Side-chain replacements in a nanobody designed against a putative HigA protein

The target is the putative killer suppression protein HigA from Porphyromonas, or possibly one domain of it.

Target sequence: MIIEFDNSTIRKTCSSVANAVKAHGKIRADKLFLRLAQIKAANTEDEFKYLPGRFHQLKGSRIGQWSCSLDGNWRLIFRVELRDDGSYAVIIEVIDYH

Starting nanobody, numbered sequentially along the chain: QVQLVESGGGLVQPGGSLRLSCAASGFTISSAVMGWYRQAPGKQRELVARFVLSEGAFYADSVKGRFTISGDNAKNTVYLQMNSLKPEDTAVYYCNAVPYGDGGGFGIYDYWGQGTQVTVSS

Structure prediction before any mutation:
């Protein structure tokens, strides 16, 4: 599916390896780009249940959003939108679920 | 340039086995999300298996227990071992890759092979 970014902060973080490492360190940045590649490779939301990284749908105030693991308690949050030209994954944030 | 070249398809009887190969060039399979898709006539293309070196392999429910995806880093090649083949497995099988290592930033693209035909028929 096509990757978009919800805001300028996450867009900047993901725009280069250097920016991601500066924001999150090397281990977390490496996982971030792996997760982005996994999301890119997927065609449908149903495929996420076949992927490593503890992909799951969120509840409550985050209903309609997905979570997947980075390192430790850190997560990548995104949503999926169906549009006329395909499925889009809108990347929202990297957060610590501590 | 990125290339994916599939081989190993053919005609096999039900219950038989085949091994598909996907030789990659232009990137290393250790820094990519590798996968196999298949498309039968008149059907949508479907995921068969995924392979990520650091995280392992994942399978569609329809092939779990019968198919095994693996990689050989020295040959930069991904394999799909298909056992206990059924007529329902008849399709063109496509290798897919999403490189992420040295790709940097966000311009990550997926790449596809030309496909290899698998026919399971008595």
């Amino acid at each position: 599916m096509i990757i978009e970014f919800d805001n300028s902060t996450i867009r900047k973080t993901c725009s280069s390896v250097a920016n991601a490492v500066k924001a999150h360190g090397k281990i977390r940045a490496d996982k971030l780009f792996l997760r982005l590649a996994q999301i890119k490779a997927a065609n449908t939301e149903d495929e996420f249940k076949y992927l490593p990284g503890r992909f799951h749908q969120l509840k409550g105030s985050r209903i309609g959003q997905w979570s997947c693991s980075l390192d430790g308690n850190w997560r990548l949050i995104f949503r999926v939108e169906l549009r006329d030209d395909g499925s889009y994954a809108v990347i929202i944030e990297v957060i610590d679920y501590h | 340039q990125v290339q994916l070249v599939e081989s190993g398809g053919g005609l096999v009887q039900p219950g038989g086995s085949l091994r598909l190969s996907c030789a990659a060039s232009g990137f290393t399979i250790s820094s990519a999300v590798m996968g196999w898709y298949r498309q039968a006539p008149g059907k949508q293309r479907e995921l068969v298996a995924r392979f990520v070196l650091s995280e392992g392999a994942f399978y569609a429910d329809s092939v779990k227990g019968r198919f095994t995806i693996s990689g050989d880093n020295a040959k930069n090649t991904v394999y799909l071992q298909m056992n206990s083949l059924k007529p329902e497995d008849t399709a063109v099988y496509y290798c897919n890759a999403v490189p992420y290592g040295d790709g940097g930033g966000f311009g990550i693209y997926d790449y596809w092979g030309q496909g290899t035909q698998v026919t399971v028929s008595s």

All structures and effects described here are predicted, and none rests on a binding measurement.

The first candidate carries Y100L in CDR3, and its predicted affinity comes out far behind that of the parent, the best design so far. The tyrosine lies against F33, L34 and A37 on a target helix, whereas the leucine variant cannot be placed on the target with confidence. The broad ring plausibly anchors the loop in this sequence, and the parent is retained.

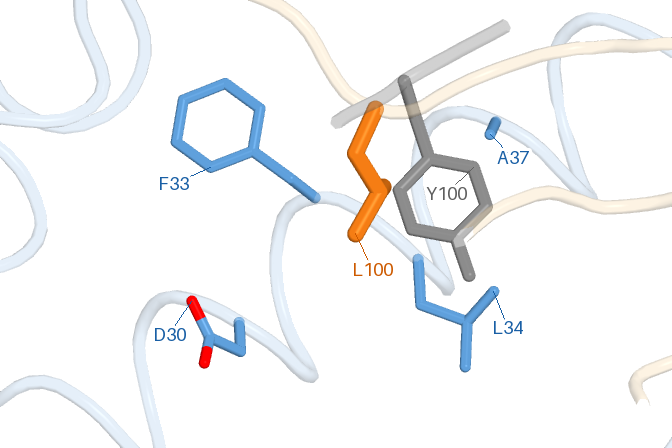
Y100L near target D30, F33, L34 and A37, with the old side chain gray, the new one orange and target residues blue, as in all close-ups. Only one of the repeated predictions is pictured each time, with dashes for its possible hydrogen bonds; the text counts only contacts that most of the models share.

With N96H and I108L together in CDR3, the predicted direction of binding is upward. The asparagine has no stable contact, but the histidine reaches target A41; at position 108, the isoleucine rests on target K40 and the leucine only grazes it. Covering a small nonpolar residue with the histidine ring may help, although the two effects are not separated. This candidate becomes the parent.

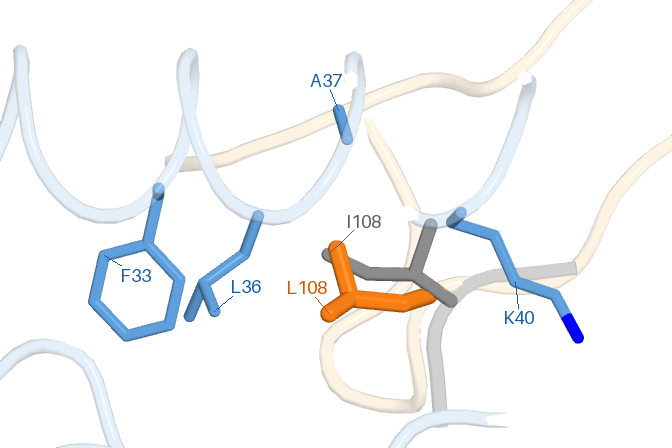
I108L with target F33, L36, A37 and K40.

According to the prediction, R50K in CDR2 with L108E in CDR3 makes the binder no better or worse at holding the target. Like the arginine, the lysine donates a hydrogen bond to the backbone of target A41 and forms a salt bridge with target E47, though it no longer packs against A41. The glutamate adds a backbone hydrogen bond to target K40, and binder F106 gains contact with target I3 and F5. Preserving the positive charge at 50 may explain the tolerance. The parent stays.

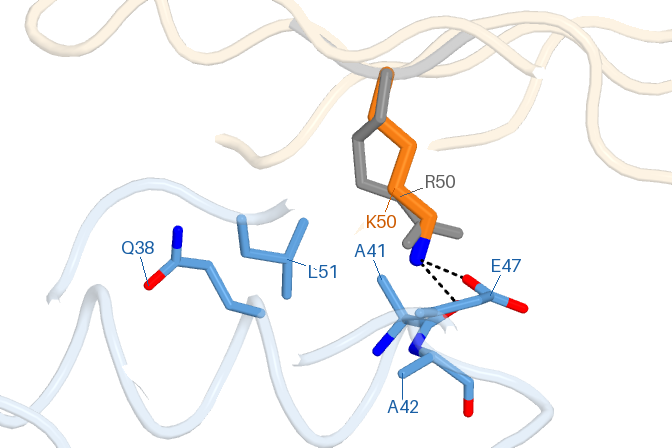
R50K with target Q38, A41, A42, E47 and L51.

The variant combining V33L in CDR1, V52Y and F58L in CDR2, and F106I in CDR3 is expected to bind about as well as the parent. On the target, position 33 keeps A37 and Q38, position 52 trades L34 for Q38, L51 and P52, and position 58 moves from Y50 to L51. The isoleucine settles against target C14, S15, S16 and F33, where the phenylalanine made only glancing contacts. Losses elsewhere, including the salt bridge from binder R50 to target E47, may offset the new packing. Nothing is carried forward.

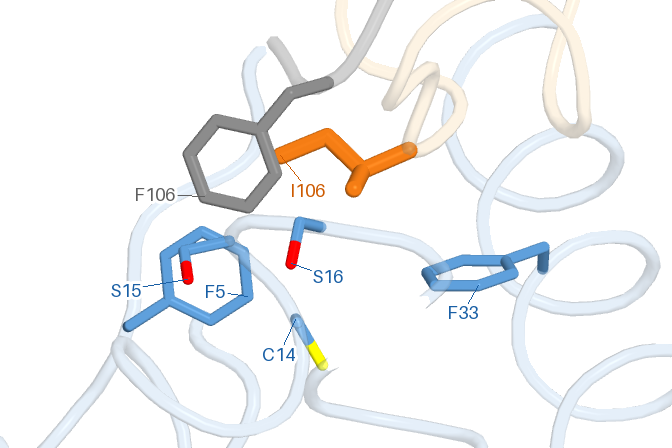
F106I with target F5, C14, S15, S16 and F33, the old binder being laid onto the new pose.

For H96V, the computed binding outlook is negative. The histidine touches target A41, while the shorter valine has no lasting contact, and closer packing of binder L108 against target K40 does not appear to compensate. This single replacement supports a contribution from the histidine, which is kept.

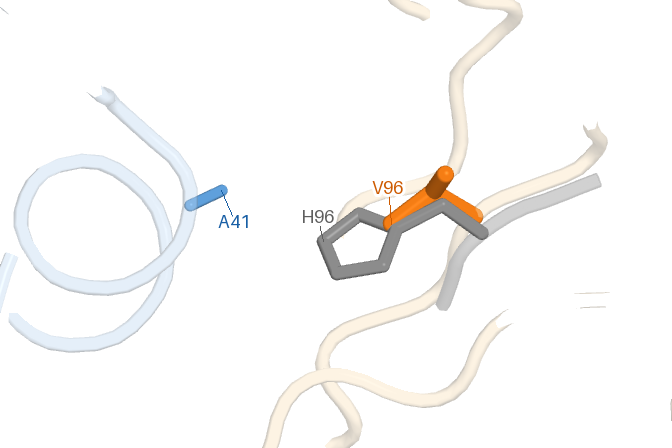
H96V beside target A41.

The predicted affinity of the R50I and E55R variant, altered in CDR2, falls far behind the parent's. The isoleucine meets target L51 but can supply neither the hydrogen bond to A41 nor the salt bridge to E47. The glutamate at 55 pairs with target K31 and R35, whereas the arginine brings a like charge close to K31. Both replacements spoil charge complementarity, so either could account for the decline, and both are discarded.

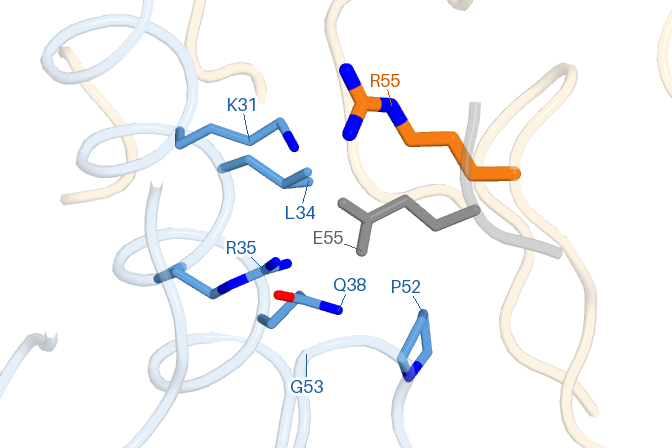
E55R with target K31, L34, R35, Q38, P52 and G53.

V33F moves predicted binding downward. The valine sits against target A37 and Q38, and the phenylalanine keeps these contacts while extending to A41. The contacts alone do not explain the loss, though a rigid ring may be too bulky for a position so close to the helix. The parent is unchanged.

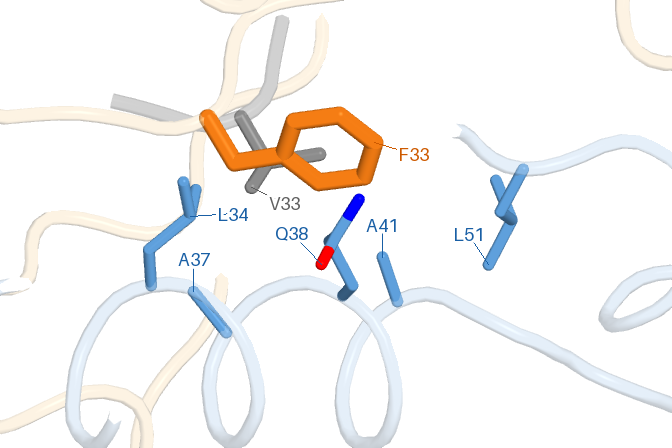
V33F with target L34, A37, Q38, A41 and L51.

According to the prediction, E55F makes the binder better at holding the target. The phenylalanine gives up the salt bridges to target K31 and R35 and the contact with L34, retaining only P52 in a target loop. Elsewhere, binder V33 gains target A41 and binder V52 loses target L34. Aromatic rings pack well against proline, and exposed salt bridges often yield little once the cost of shedding water is paid, which may explain the result. This candidate becomes the parent.

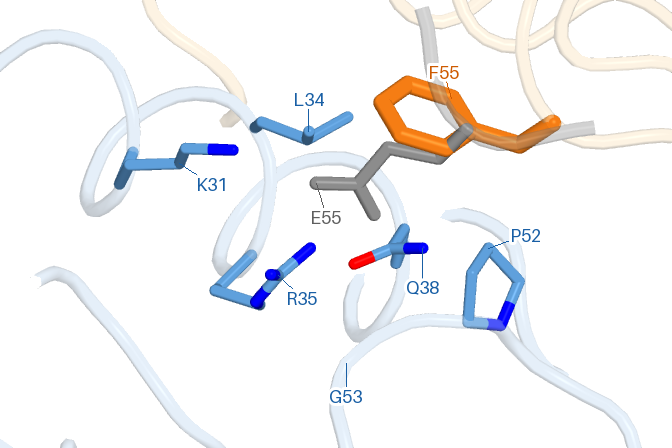
E55F with target K31, L34, R35, Q38, P52 and G53.

The variant with V33A and the reversion F55E is expected to bind far more weakly than the parent. The alanine keeps target A37 and Q38 but loses A41, and the glutamate restores its salt bridges. The pose shifts, costing the hydrogen bond from framework Y37 to target N43 and the contacts of binder L108 and D110 with target F5 and K40, respectively. Undoing a favorable replacement probably contributes, but the alanine's share is unknown. Neither is adopted.

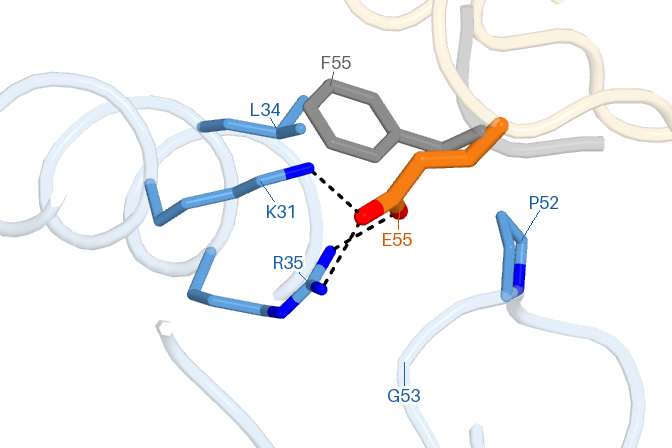
F55E with target K31, L34, R35, P52 and G53, the old binder being laid onto the new pose.

For R50G, F58L, Y100G and F106H together, the computed outlook is strongly negative. No reliable pose emerges. The glycines remove the arginine that engages target A41 and E47 and the tyrosine that covers target F33, L34 and A37, while the other replacements alter rings that meet target Y50 and the surface around S15. So much is removed that no single cause can be assigned, and the parent stands.

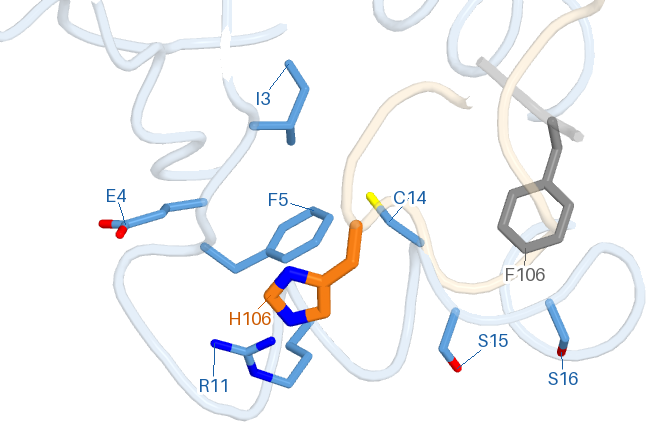
F106H with target I3, E4, F5, R11, C14, S15 and S16, the variant being laid onto the earlier design's pose.

Y100L, now made on the parent carrying H96, L108 and F55, comes out far behind it in predicted affinity. Once the tyrosine's contacts with target F33, L34 and A37 are removed, the binding arrangement again becomes uncertain. The replacements adopted so far evidently do not make up for the ring, and the tyrosine stays.

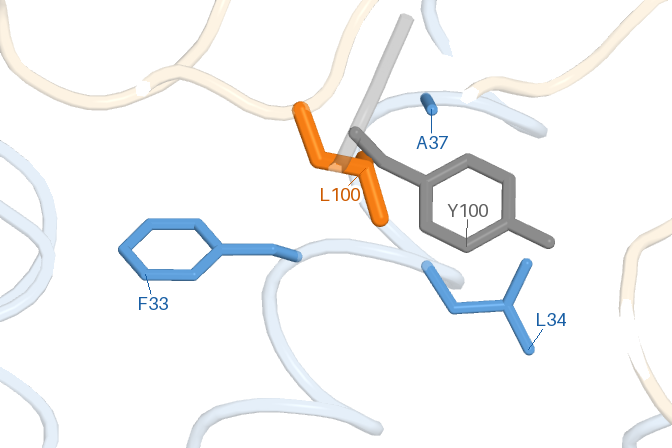
Y100L with target F33, L34 and A37.

With V33A, F55E, P99A and Y100L combined, the predicted direction of binding is upward. The alanine at 33 loses target A41, the glutamate regains target K31 and R35, and the leucine retains only target F33. Binder R50 picks up target L51, and binder V52 picks up target L34 and Q38. Position 99, in CDR3, has no stable contact as either proline or alanine.

The result is notable because V33A with F55E, and Y100L alone, each fare far worse on this same parent. Removing the proline may free the CDR3 backbone to seat the leucine differently, but P99A is not tested alone, and the gain belongs to the combination. This candidate becomes the parent.

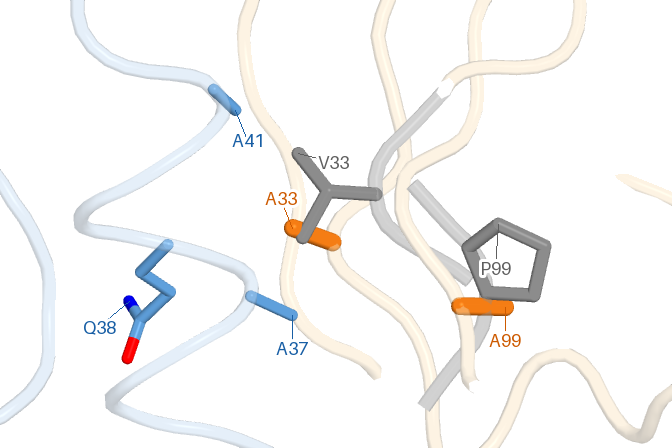
V33A and P99A with target A37, Q38 and A41.

According to the prediction, L100F makes the binder worse at holding the target. The phenylalanine keeps target F33 and adds L36, but binder R50 loses target L51. Since tyrosine serves well in earlier parents, aromatic rings are not unsuitable here in themselves; the altered loop may simply accommodate leucine better. The leucine is kept.

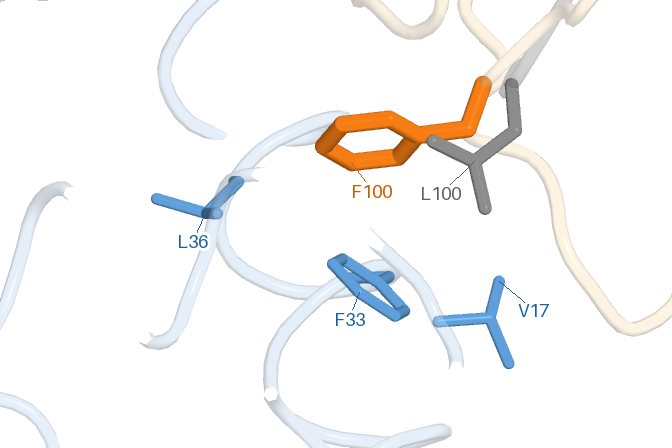
L100F with target V17, F33 and L36.

The variant with S54G and F58Y in CDR2 and H96N and L108I in CDR3 is expected to bind less well than the parent. Position 54 has no stable contact either way, and the tyrosine preserves the contact with target Y50. The asparagine loses the histidine's slight touch on target A41, while the isoleucine adds target K40 to L36 and A37. Binder R50 again loses target L51. The decline is consistent with reversing the earlier favorable pair at 96 and 108, though it does not isolate them. The parent remains.

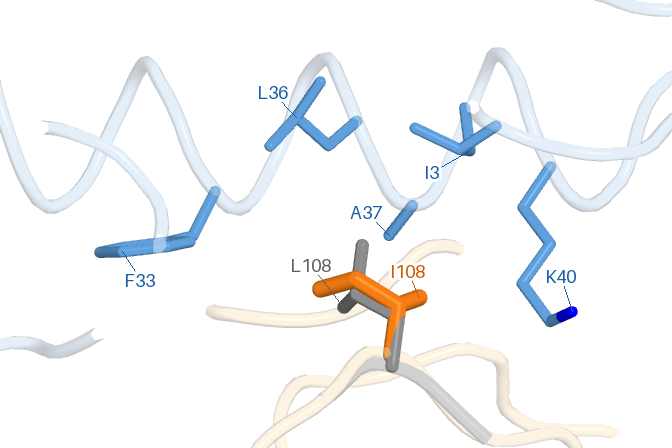
L108I with target I3, F33, L36, A37 and K40.

For A33V, F58Y, G101R and L108I, the computed binding outlook is negative. The valine meets the same target residues as the alanine, the tyrosine only brushes target Y50, and position 101 in CDR3 makes no stable contact before or after. The isoleucine again reaches target K40, and binder R50 again loses target L51. F58Y and L108I are shared with the previous candidate, which casts suspicion on them without distinguishing between them. The set is discarded.

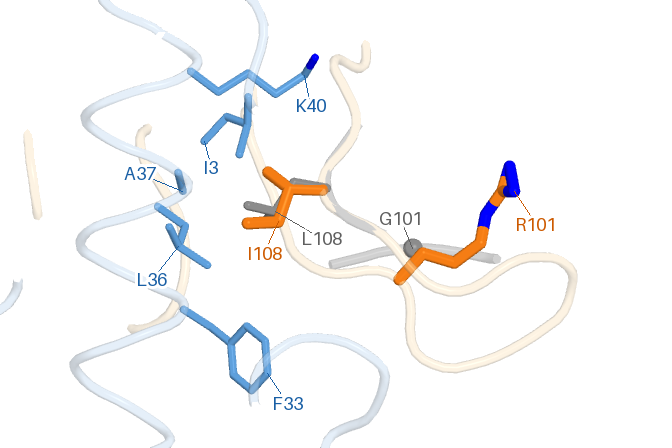
L108I and G101R with target I3, F33, L36, A37 and K40.

The predicted affinity of the variant with A32L in CDR1, F58V in CDR2, and F106H and Y109R in CDR3 lies far behind the parent's. The leucine spreads over target F33, L34 and A37, and the valine meets target Y50, L51 and P52. The histidine, however, keeps only a trace of contact with target S15, where the phenylalanine covers S15, S16, V17 and F33. Position 109 grazes target K40 in both forms. The pose shifts, with binder A33 leaving the helix and binder R50 losing its hydrogen bond to target A41. Added bulk at 32 may displace the binder while the more polar ring weakens CDR3 packing. None is kept.

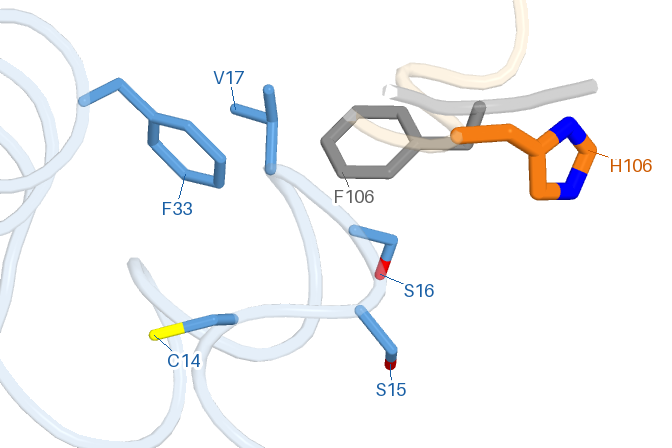
F106H with target C14, S15, S16, V17 and F33.

R50N, E55N, L100S and L108F together move predicted binding sharply downward. The asparagine at 50 offers only a hydrogen bond to target E47, and that at 55 keeps target P52 without the salt bridges. The serine loses target F33, while the phenylalanine adds F33 and K40 to its target contacts. That broader packing apparently cannot replace the lost charge pairs and hydrophobic contact, so the parent is retained.

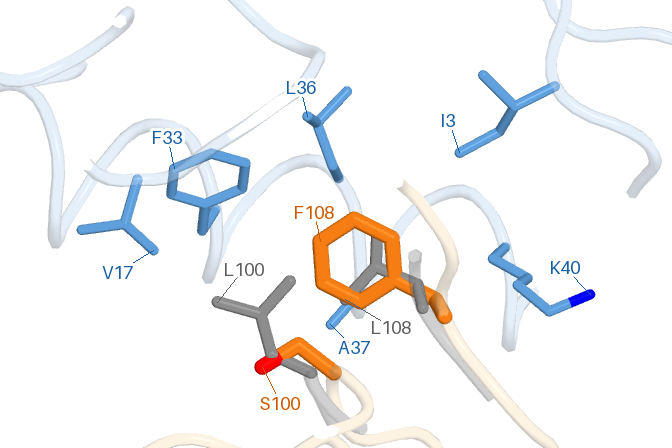
L108F and L100S with target I3, V17, F33, L36, A37 and K40.

According to the prediction, S31G in CDR1 leaves the binder's hold on the target essentially unchanged. Serine and glycine both make only marginal contact with target L34, suggesting that the hydroxyl contributes little. The parent is kept.

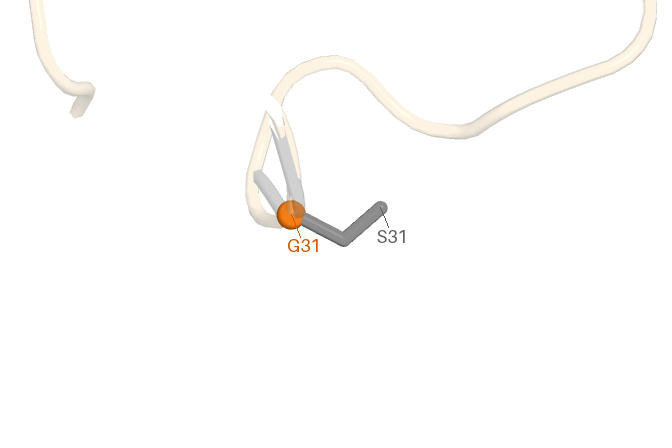
S31G, with no target residue close enough to be drawn.

The best design overall is the candidate formed by V33A, F55E, P99A and Y100L. It differs from the start by V33A, N96H, P99A, Y100L and I108L, has a confidently modelled interface, and is predicted to bind far better.

Final sequence: QVQLVESGGGLVQPGGSLRLSCAASGFTISSAAMGWYRQAPGKQRELVARFVLSEGAFYADSVKGRFTISGDNAKNTVYLQMNSLKPEDTAVYYCHAVALGDGGGFGLYDYWGQGTQVTVSS

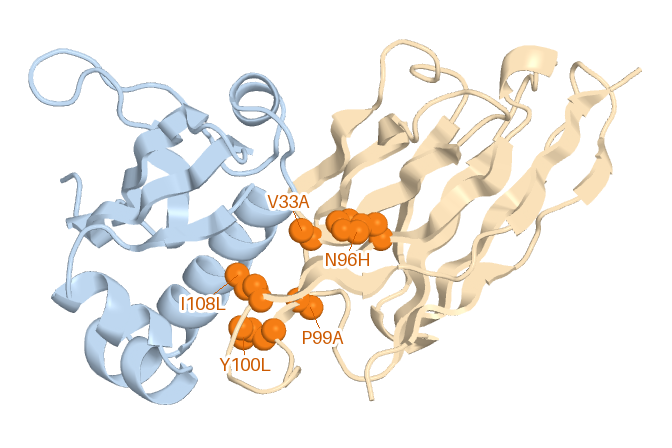
The whole final complex, with the target pale blue, the binder pale orange and side chains that differ from the start shown as orange spheres.

The predictions favor a binder that covers the target helix from F33 to A41 with fitted nonpolar side chains. In the nanobody, this means a small residue at 33, valine at 52 and 98, and leucine at 108, with histidine preferred to valine at 96. Position 100 needs a hydrophobic side chain against target F33: tyrosine in the parents with P99, and leucine in the combination that includes A99. Binder F106 extends the coverage to target S15, S16 and V17, and binder F58 meets target Y50.

Around this surface, the predictions favor a long, positively charged side chain at binder position 50, reaching target E47 and the backbone of A41, while binder D110 pairs with target K40. Position 55 can use glutamate against target K31 and R35 or phenylalanine against target P52, depending on the rest of the sequence. They disfavor phenylalanine at binder position 33 and combinations that remove the charge at 50, put a positive charge at 55, or place glycine or serine at 100 or histidine at 106. Additional contacts do not guarantee better predicted binding, and a replacement that fails alone may still suit a different set of neighbors.